Editing an antibody Fv against a Variovorax nucleotidyltransferase domain-containing protein

The surface this antibody covers on its target, a nucleotidyltransferase domain-containing protein from Variovorax, has a mixed chemistry. A helix displays two tryptophans, nearby strands and loops carry a cluster of acidic side chains, and another loop offers a histidine.

Target sequence: MPALLRRPIGDILRDRSDARRAFLRPQIERTLVELRRNGVTCEVIGSFARVNETIDAETDLDILVERKGALTEGEIWNLAWSNLTDVDVDLVFAEHLPPRKVALMKEHARG

Starting Fv: VH: QVQLVQSGAEVKKPGASVKVSCKASGYSFTKAEMHWVRQAPGQGLEWMGYIKASDDAPKYNEKFKGKATMTSDTSASTAYMELSSLRSDDTAVYYCARFNKRIRSLDYWGQGTTVTVSS VL: DIVMTQSPSTLSASVGDRVTITCKASQSISNFLAWYQQKPGKAPKLLISDATTLQSGVPSRFSGSGSGTEFTLTISSLQPDDFATYFCQQTDTIPFTFGQGTKLEIK

Backbone model:
Amino acid sequence: MPALLRRPIGDILRDRSDARRAFLRPQIERTLVELRRNGVTCEVIGSFARVNETIDAETDLDILVERKGALTEGEIWNLAWSNLTDVDVDLVFAEHLPPRKVALMKEHARG
Amino acid sequence: QVQLVQSGAEVKKPGASVKVSCKASGYSFTKAEMHWVRQAPGQGLEWMGYIKASDDAPKYNEKFKGKATMTSDTSASTAYMELSSLRSDDTAVYYCARFNKRIRSLDYWGQGTTVTVSS
Amino acid sequence: DIVMTQSPSTLSASVGDRVTITCKASQSISNFLAWYQQKPGKAPKLLISDATTLQSGVPSRFSGSGSGTEFTLTISSLQPDDFATYFCQQTDTIPFTFGQGTKLEIK
């Protein structure tokens, strides 16, 4: 308690970010497994993919969908929301973007 | 308390352009898509496309590609749609509407902007 | 593009009647269908999402049903306030097309 009250604000925000990541991890993993089980090629991108980046309650979970498999866009959204009840999800469908932009998103996710 | 307020009616001549604005309040502007819907006089609703403020790539219905340009200004919580090379058949009411991803539906609509194109 | 076909195009009914409006999709859209009400000179209002989910503030006399390619909007006991045009919209696949509309006229 006293040590937390004296810490720099940046350290407090990092601790909150780490706790939120750990809390969401089972939901994220379950969602990716369910999508891939249906033939969807997908990966987490953005702030959640960059492990050194601080996230908060307002940070969206960005998922790149490279291939939809047997599912429609709406079915992929439904599956994501049924498993991800504690974070706002943003799906990025690669088929809507130039291949170069998709490559940049994947490269940026690695840090 | 979500509110979408659109710019006022416009009267334009063929060949001109028009830019319709849609100011959002009561929600996080950058977290939602703003969709645009056209309704010609006495006609039904026609989906035009959307923009998400956090994304540089608006998505258009192919029918309106080259006609409509969708942009946004996150500092003003405002979406824009510009129509170019106006023709008389572009006369319509143009709506902005917030897409709620959770329910996959347009849950809040602007009041509409009437664009009239006449010689 | 997925074509949404509503029937009927115009429906005349009396206060108290049960009315049904149908919407057919040219291919399966699962349950990704919304219903909107539009009164003259006004913006559309969302009534039902996901084919069956009634929106907050919408009277319980409205209900939706269906999945796949055929959907219905039902008003169990028509009220004077229900005079409007009704649209369905599929939100499965871009472009998110609307049906052509059903104008409900009250006798």
């Amino acid at each position: 308690m006293p040590a937390l009250l004296r810490r720099p604000i940046g350290d407090i925000l990092r601790d909150r970010s780490d706790a939120r990541r750990a809390f969401l991890r089972p939901q994220i993993e379950r969602t990716l497994v369910e999508l891939r089980r249906n033939g969807v090629t997908c990966e987490v991108i953005g702030s959640f993919a960059r492990v050194n980046e601080t996230i908060d309650a307002e940070t969206d979970l960005d998922i790149l969908v490279e291939r939809k498999g047997a599912l429609t866009e709406g079915e992929i959204w439904n599956l994501a929301w049924s498993n991800l009840t504690d974070v706002d999800v943003d799906l990025v469908f690669a088929e809507h973007l130039p291949p170069r932009k998709v490559a940049l998103m994947k490269e940026h996710a690695r840090g | 308390q979500v509110q979408l307020v659109q710019s006022g009616a416009e009267v334009k001549k063929p060949g001109a352009s028009v830019k319709v604005s849609c100011k959002a309040s009561g929600y996080s502007f950058t977290k939602a898509e703003m969709h645009w819907v056209r309704q010609a006089p006495g006609q039904g609703l026609e989906w035009m496309g959307y923009i998400k403020a956090s994304d540089d790539a608006p998505k258009y219905n192919e029918k309106f590609k080259g006609k409509a340009t969708m942009t946004s200004d996150t500092s003003a919580s405002t979406a824009y749609m510009e129509l170019s090379s106006l023709r008389s058949d572009d006369t319509a009411v143009y709506y902005c509407a917030r897409f709620n991803k959770r329910i996959r539906s347009l849950d809040y609509w602007g009041q509409g902007t009437t664009v009239t194109v006449s010689s | 593009d997925i074509v949404m076909t509503q029937s009927p195009s115009t429906l005349s009914a009396s206060v108290g009647d049960r009315v049904t409006i149908t919407c057919k999709a040219s291919q399966s859209i699962s349950n990704f269908l919304a219903w909107y009400q539009q009164k003259p000179g006004k913006a559309p209002k969302l009534l039902i999402s996901d084919a069956t989910t009634l929106q907050s503030g919408v009277p319980s006399r409205f209900s939706g049903s269906g999945s796949g390619t055929e959907f219905t909007l039902t008003i169990s006991s028509l009220q004077p306030d229900d005079f409007a045009t009704y649209f369905c919209q599929q939100t499965d696949t871009i472009p998110f097309t609307f049906g052509q509309g059903t104008k409900l006229e009250i006798k």

All structures here, and the effect of every edit, are computed predictions rather than measurements. HC and LC denote the antibody's heavy and light chains, each numbered sequentially from its first residue. Every variant is made from, and compared with, the best design so far, called the incumbent.

In the starting design, HC Lys31 forms salt bridges with target Glu58 and Asp60, and HC Lys52 with target Asp90. HC Lys101, Arg102 and Arg104 lie against the target's tryptophans, Trp77 and Trp81. LC Ser30, Phe32 and Asp92 meet the target between Thr72 and Asn78, while HC Lys59 and LC Ile94 rest on its His96.

1. HC D56E with LC S30R ranks lower than the starting design. HC Asp56 has no steady contact, whereas LC Ser30 hydrogen-bonds to target Glu75. Arginine complements that glutamate in charge but may be too long for the space a serine fills. The variant cannot be placed reliably on the target, and either edit could be responsible.

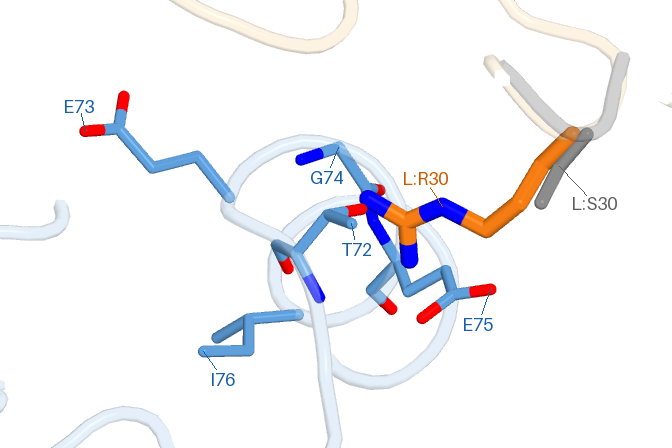
LC S30R, laid onto the earlier design's pose near target Thr72 to Ile76, with the old side chain gray, the new one orange and target residues blue. Here and below, any dashes link polar atoms that lie close in one sampled model; some don't hold up in repeat predictions, and the text doesn't count them.

2. HC R104L ranks lower. HC Arg104 lies against target Trp77, and arginine can offer an aromatic ring both a long aliphatic stem and a flat, positive tip. Leucine offers only a shorter hydrocarbon surface, which may be insufficient, although its own contacts are uncertain.

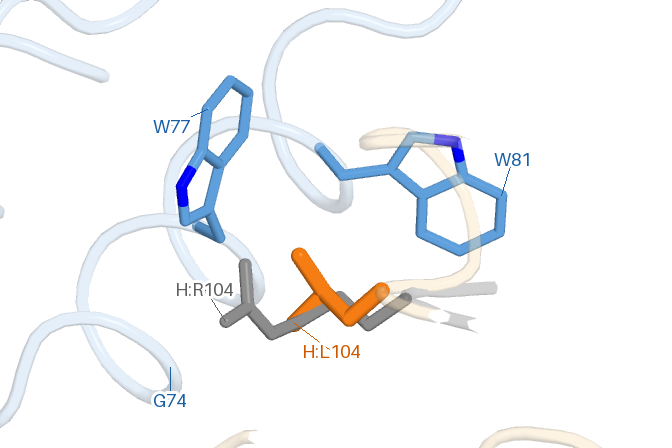
HC R104L beside target Gly74, Trp77 and Trp81.

3. Combining HC K52T with LC I94L gives a lower-ranking variant. Threonine cannot keep the salt bridge from HC Lys52 to target Asp90, and leucine reshapes the side chain resting on target His96. The lost charge pair is a plausible cause, but no dependable pose emerges and the edits are not separated.

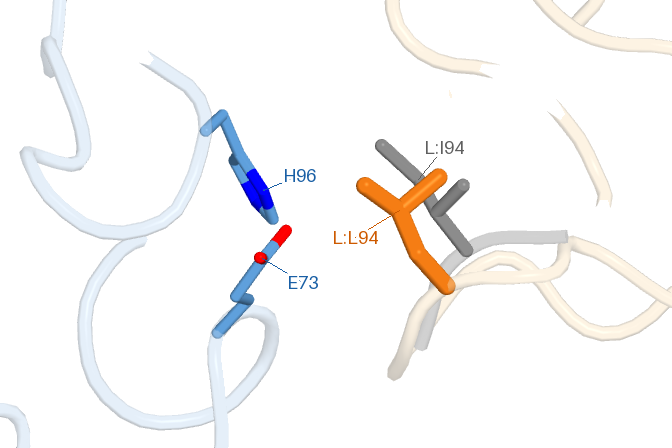
LC I94L with target Glu73 and His96.

4. With HC R104F, the design ranks lower. Phenylalanine could in principle stack on target Trp77 where the arginine lies, yet the prediction settles on no clear arrangement. Taken with variant 2, this suggests that hydrophobic surface, aliphatic or aromatic, does not replace arginine's charge or reach.

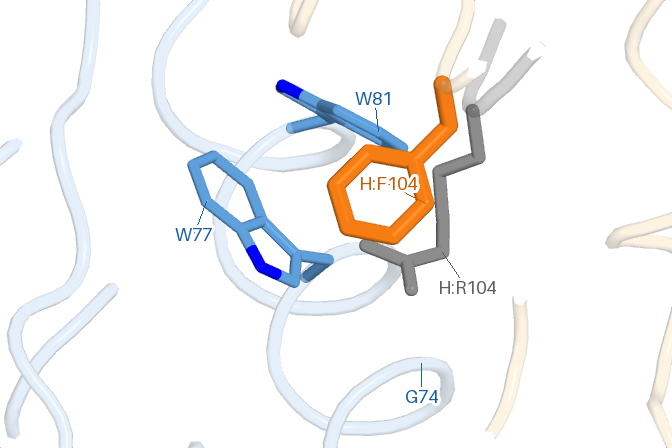
HC R104F near target Gly74, Trp77 and Trp81.

5. HC K52S/R104L with LC N31K ranks lower. The HC edits remove the lysine paired with target Asp90 and the arginine on target Trp77, while LC Asn31 only grazes target Asn78. The new contacts are unresolved. Since R104L lowers the rank by itself, this variant says little about its companions.

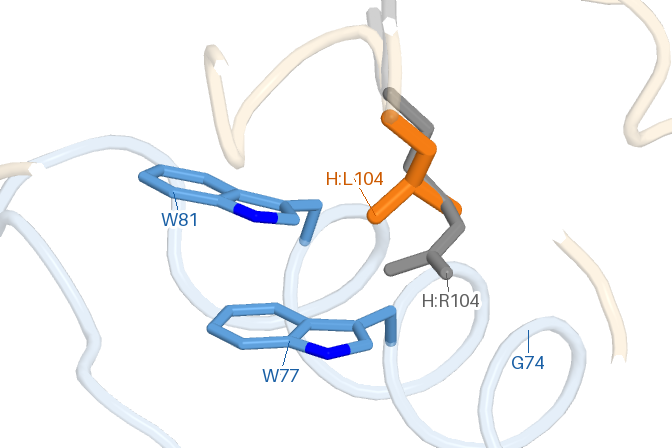
The HC R104L edit of this variant, with target Gly74, Trp77 and Trp81.

6. The single edit LC T93Y ranks below the incumbent. LC Thr93 makes only glancing contact with target Thr72, so lost contacts hardly explain the result. A bulky ring might disturb its neighbors, LC Asp92 and Ile94, but there is no trustworthy pose to confirm this.

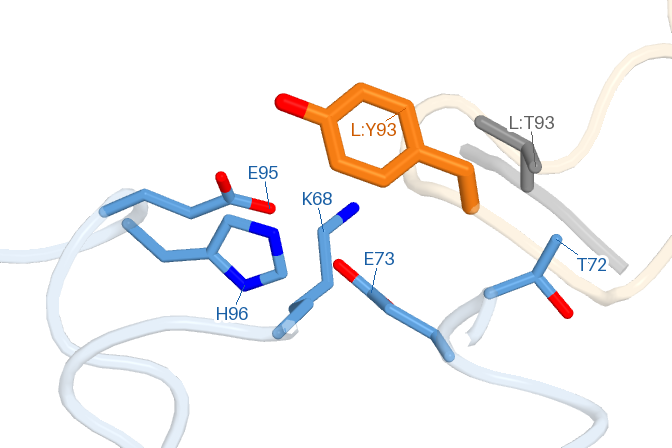
LC T93Y among target Lys68, Thr72, Glu73, Glu95 and His96.

7. HC S28T/R104L together with LC F96L ranks lower. Neither HC Ser28 nor LC Phe96 touches the target consistently, and the variant's placement is uncertain. Losing the arginine on target Trp77 could account for the drop, as in variant 2.

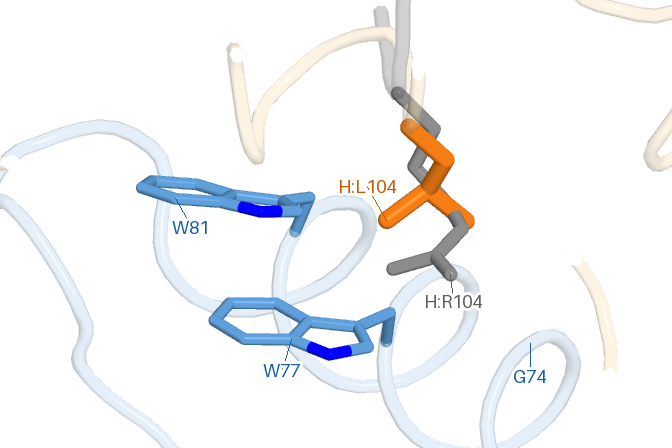
Target Gly74, Trp77 and Trp81 around HC R104L.

8. LC D92T lowers the rank. LC Asp92 sits against target Thr72 and hydrogen-bonds to it, while its backbone bonds to that of target Gly74. This is the start of a helix, where a negative charge is generally favorable. Neutral, branched threonine may suit the site less well, though its position cannot be established.

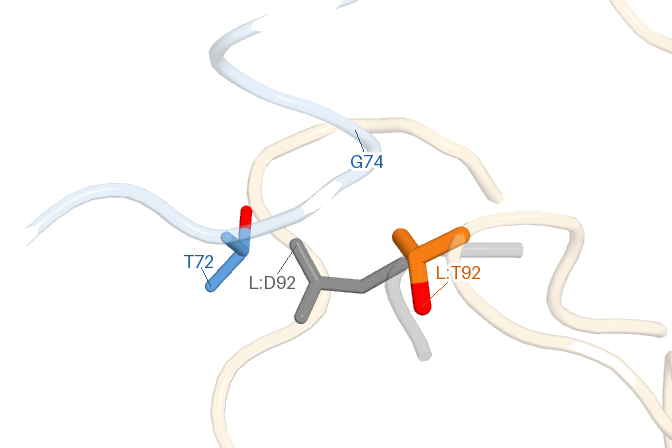
LC D92T beside target Thr72 and Gly74.

9. LC N31K ranks higher and becomes the incumbent. Lysine, like the asparagine before it, only brushes target Asn78, so direct contacts do not explain the gain. Added positive charge near an acidic surface is one possibility. The same edit appears in variant 5, showing how a useful change can be hidden by those made alongside it.

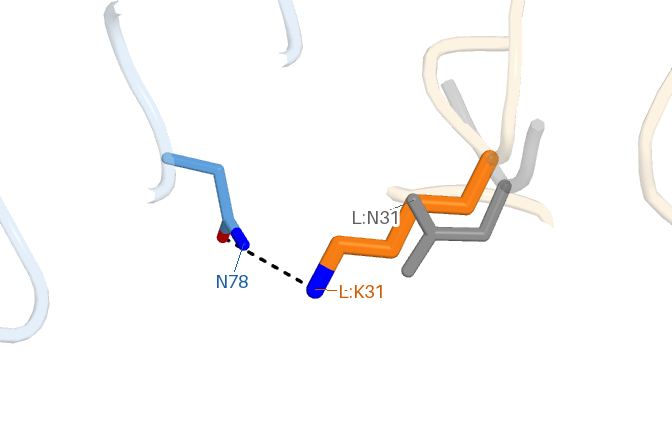
LC N31K next to target Asn78.

10. HC R104W with LC D92Q/I94S ranks far lower than the new incumbent. The replaced residues touch separate parts of the target: HC Arg104 meets Trp77, LC Asp92 meets Thr72 and Gly74, and LC Ile94 meets His96. No reliable complex is predicted. Single edits have already shown the first two positions to be sensitive, but the loss cannot be apportioned.

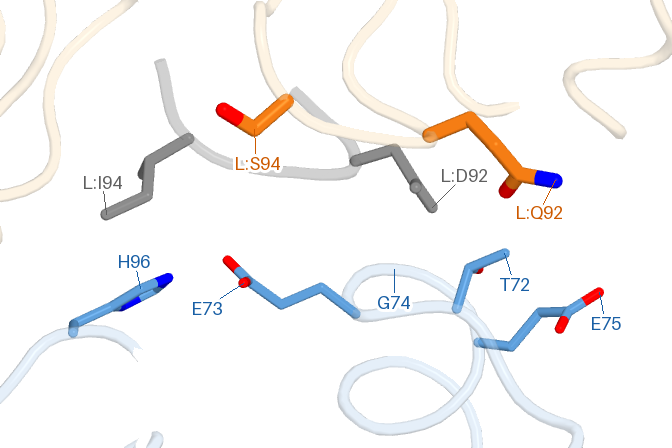
LC D92Q/I94S with target Thr72 to Glu75 and His96.

11. The pairing of HC K31I with LC D92R ranks far lower. In the incumbent, HC Lys31 forms salt bridges with target Asp60 and Asp88 and hydrogen-bonds to the backbone of target Glu58. An isoleucine side chain can do neither. D92R meanwhile reverses the charge beside target Thr72 and Gly74. Either change could be costly, and the resulting pose is too uncertain to interpret.

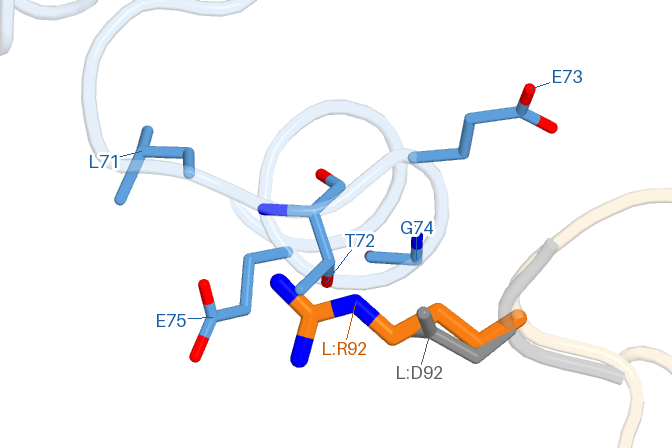
LC D92R, laid onto the earlier design's pose, near target Leu71 to Glu75.

12. LC F32Q ranks lower. The ring of LC Phe32 covers target Gly74, Glu75 and Asn78; glutamine still lies against Gly74 and hydrogen-bonds to Asn78. Elsewhere, LC Ser30 loses its hydrogen bond to target Glu75, HC Lys52 its salt bridge to target Asp60, and HC Lys101 its contact with target Trp81. A new hydrogen bond apparently does not make up for a broad ring over the helix surface that glycine leaves open.

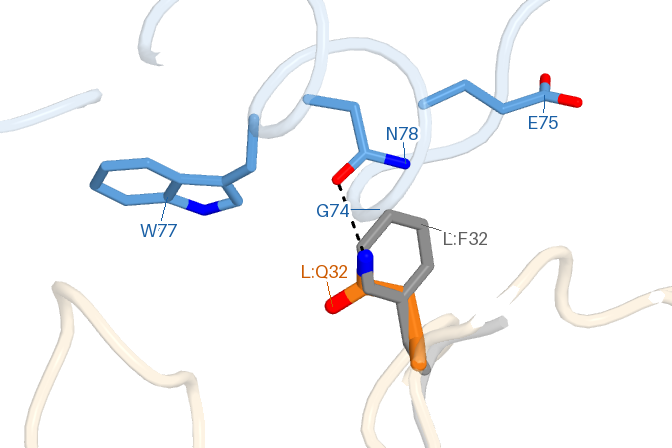
LC F32Q against target Gly74, Glu75, Trp77 and Asn78.

13. With LC S30K, the variant ranks far below the incumbent. LC Ser30 fits against target Glu75 and hydrogen-bonds to it. Lysine could in principle form a salt bridge there, but no convincing pose results. As with arginine in variant 1, small size may matter more here than complementary charge.

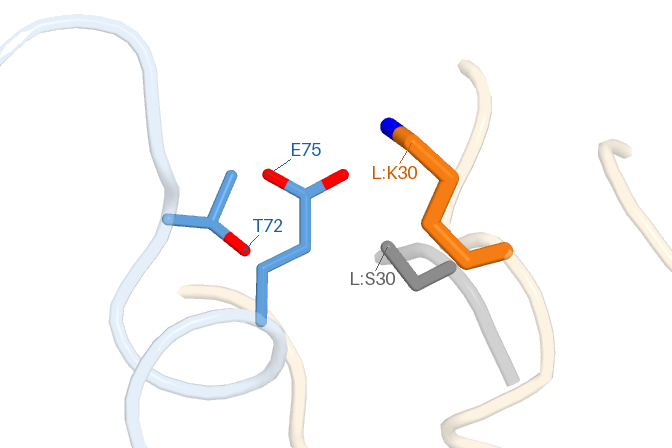
LC S30K with target Thr72 and Glu75.

14. HC S54K/P58I ranks higher, and both edits are carried forward. Neither original residue has a steady target contact. In a shifted pose, HC Lys54 forms salt bridges with target Asp60, Asp62 and Asp90, while HC Ile58 just reaches target His96. HC Asp56 now pairs with target Lys101, and HC Lys101 gains a salt bridge to target Asp88 and a backbone hydrogen bond to target Trp81. The losses include the salt bridges from HC Lys31 to target Asp88 and from HC Lys52 to target Asp60. A lysine within the acidic cluster is an attractive explanation, although neither edit is tested alone.

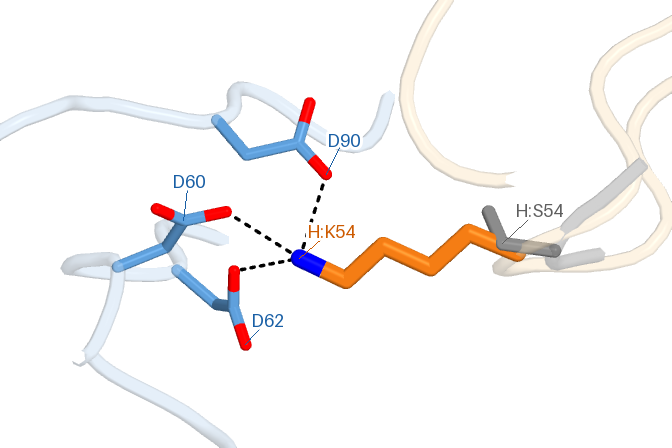
HC S54K with target Asp60, Asp62 and Asp90, the old binder laid onto the new pose.

15. HC K52S/D55T with LC I94T ranks higher and takes over as incumbent. HC Asp55 sits close to the like charge of target Asp90; threonine removes that repulsion, nestles against target Val92 and Met105, and makes a backbone hydrogen bond to target Lys101. HC Ser52 gives up the salt bridge to target Asp90, perhaps affordable now that HC Lys54 serves that carboxylate. LC Ile94 by this stage only skims target Glu73 and His96, whereas threonine lies against Glu73 and hydrogen-bonds to it through both backbone and side chain. Elsewhere, HC Ala57 meets target Leu97, and HC Lys101 switches from target Asp88 to Asp60. The gain belongs to the edits as a set.

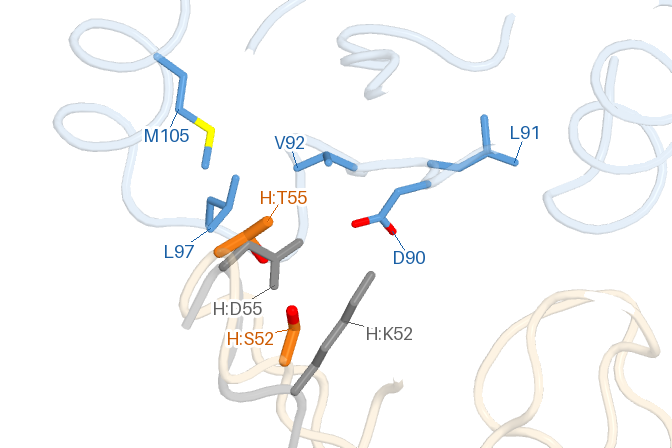
HC K52S/D55T near target Asp90, Val92, Leu97 and Met105.

16. HC K101M/R102D ranks lower. Methionine keeps the backbone hydrogen bond from HC Lys101 to target Trp77, but loses the salt bridge to target Asp60 and the packing against target Trp81. Aspartate still touches Trp81, as HC Arg102 does, but replaces a salt bridge to target Asp88 with a close pair of negative charges. Poorer charge matching is the likely cost.

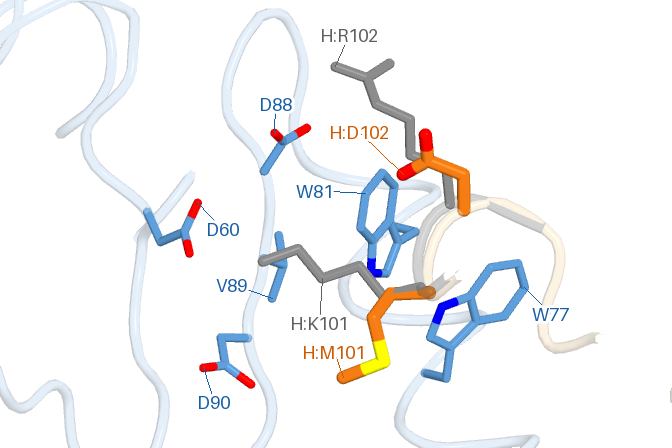
HC K101M/R102D among target Asp60, Trp77, Trp81 and Asp88 to Asp90.

17. The variant HC T55I/R102S with LC T93V ranks far lower. HC Ile55 preserves threonine's contacts with target Val92, Met105 and Lys101, and LC Val93 turns a light touch on target Thr72 into packing. HC Ser102 stays against target Trp81 but loses the salt bridge to target Asp88. Despite some new contacts elsewhere, HC Tyr50 loses its packing and HC Ile58 its backbone bond with target His96, and LC Thr94 loses its backbone bond to target Glu73. Removal of HC Arg102 is shared with variant 16, which makes it a suspect without isolating it.

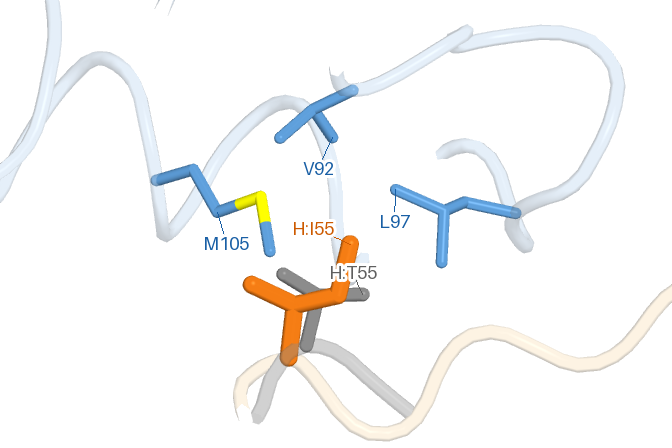
HC T55I with target Val92, Leu97 and Met105.

The best design overall is variant 15, which carries HC K52S/S54K/D55T/P58I and LC N31K/I94T. It ranks far higher than the starting design, and its interface is predicted with confidence.

Final Fv: VH: QVQLVQSGAEVKKPGASVKVSCKASGYSFTKAEMHWVRQAPGQGLEWMGYISAKTDAIKYNEKFKGKATMTSDTSASTAYMELSSLRSDDTAVYYCARFNKRIRSLDYWGQGTTVTVSS VL: DIVMTQSPSTLSASVGDRVTITCKASQSISKFLAWYQQKPGKAPKLLISDATTLQSGVPSRFSGSGSGTEFTLTISSLQPDDFATYFCQQTDTTPFTFGQGTKLEIK

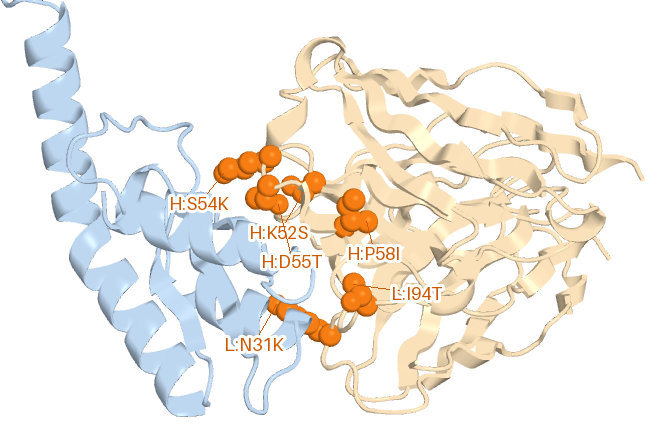
The final complex, with the target pale blue, the binder pale orange and side chains that differ from the start as orange spheres.

The predictions favor a binder that meets the target's acidic cluster of Asp60, Asp62, Asp88 and Asp90 with long, positive side chains, here HC Lys31, Lys54, Lys101 and Arg102. The last two also lie against target Trp81, while HC Arg104 covers target Trp77. Beside the cluster, the favored design has neutral HC Thr55 against target Val92 and Met105, HC Asp56 opposite target Lys101, and HC Tyr50 and Ala57 to Lys59 around target His96.

Along the target's stretch from Thr72 to Asn78, fit appears to count for more than charge alone. The predictions favor a small hydrogen-bonding residue at LC 30, lysine at LC 31, an aromatic ring at LC 32, aspartate at LC 92 and, in the final combination, threonine at LC 94. They argue against long, basic side chains at LC 30, a bulky ring at LC 93, hydrophobic replacements for HC Arg104, and negative charges facing the target's aspartates.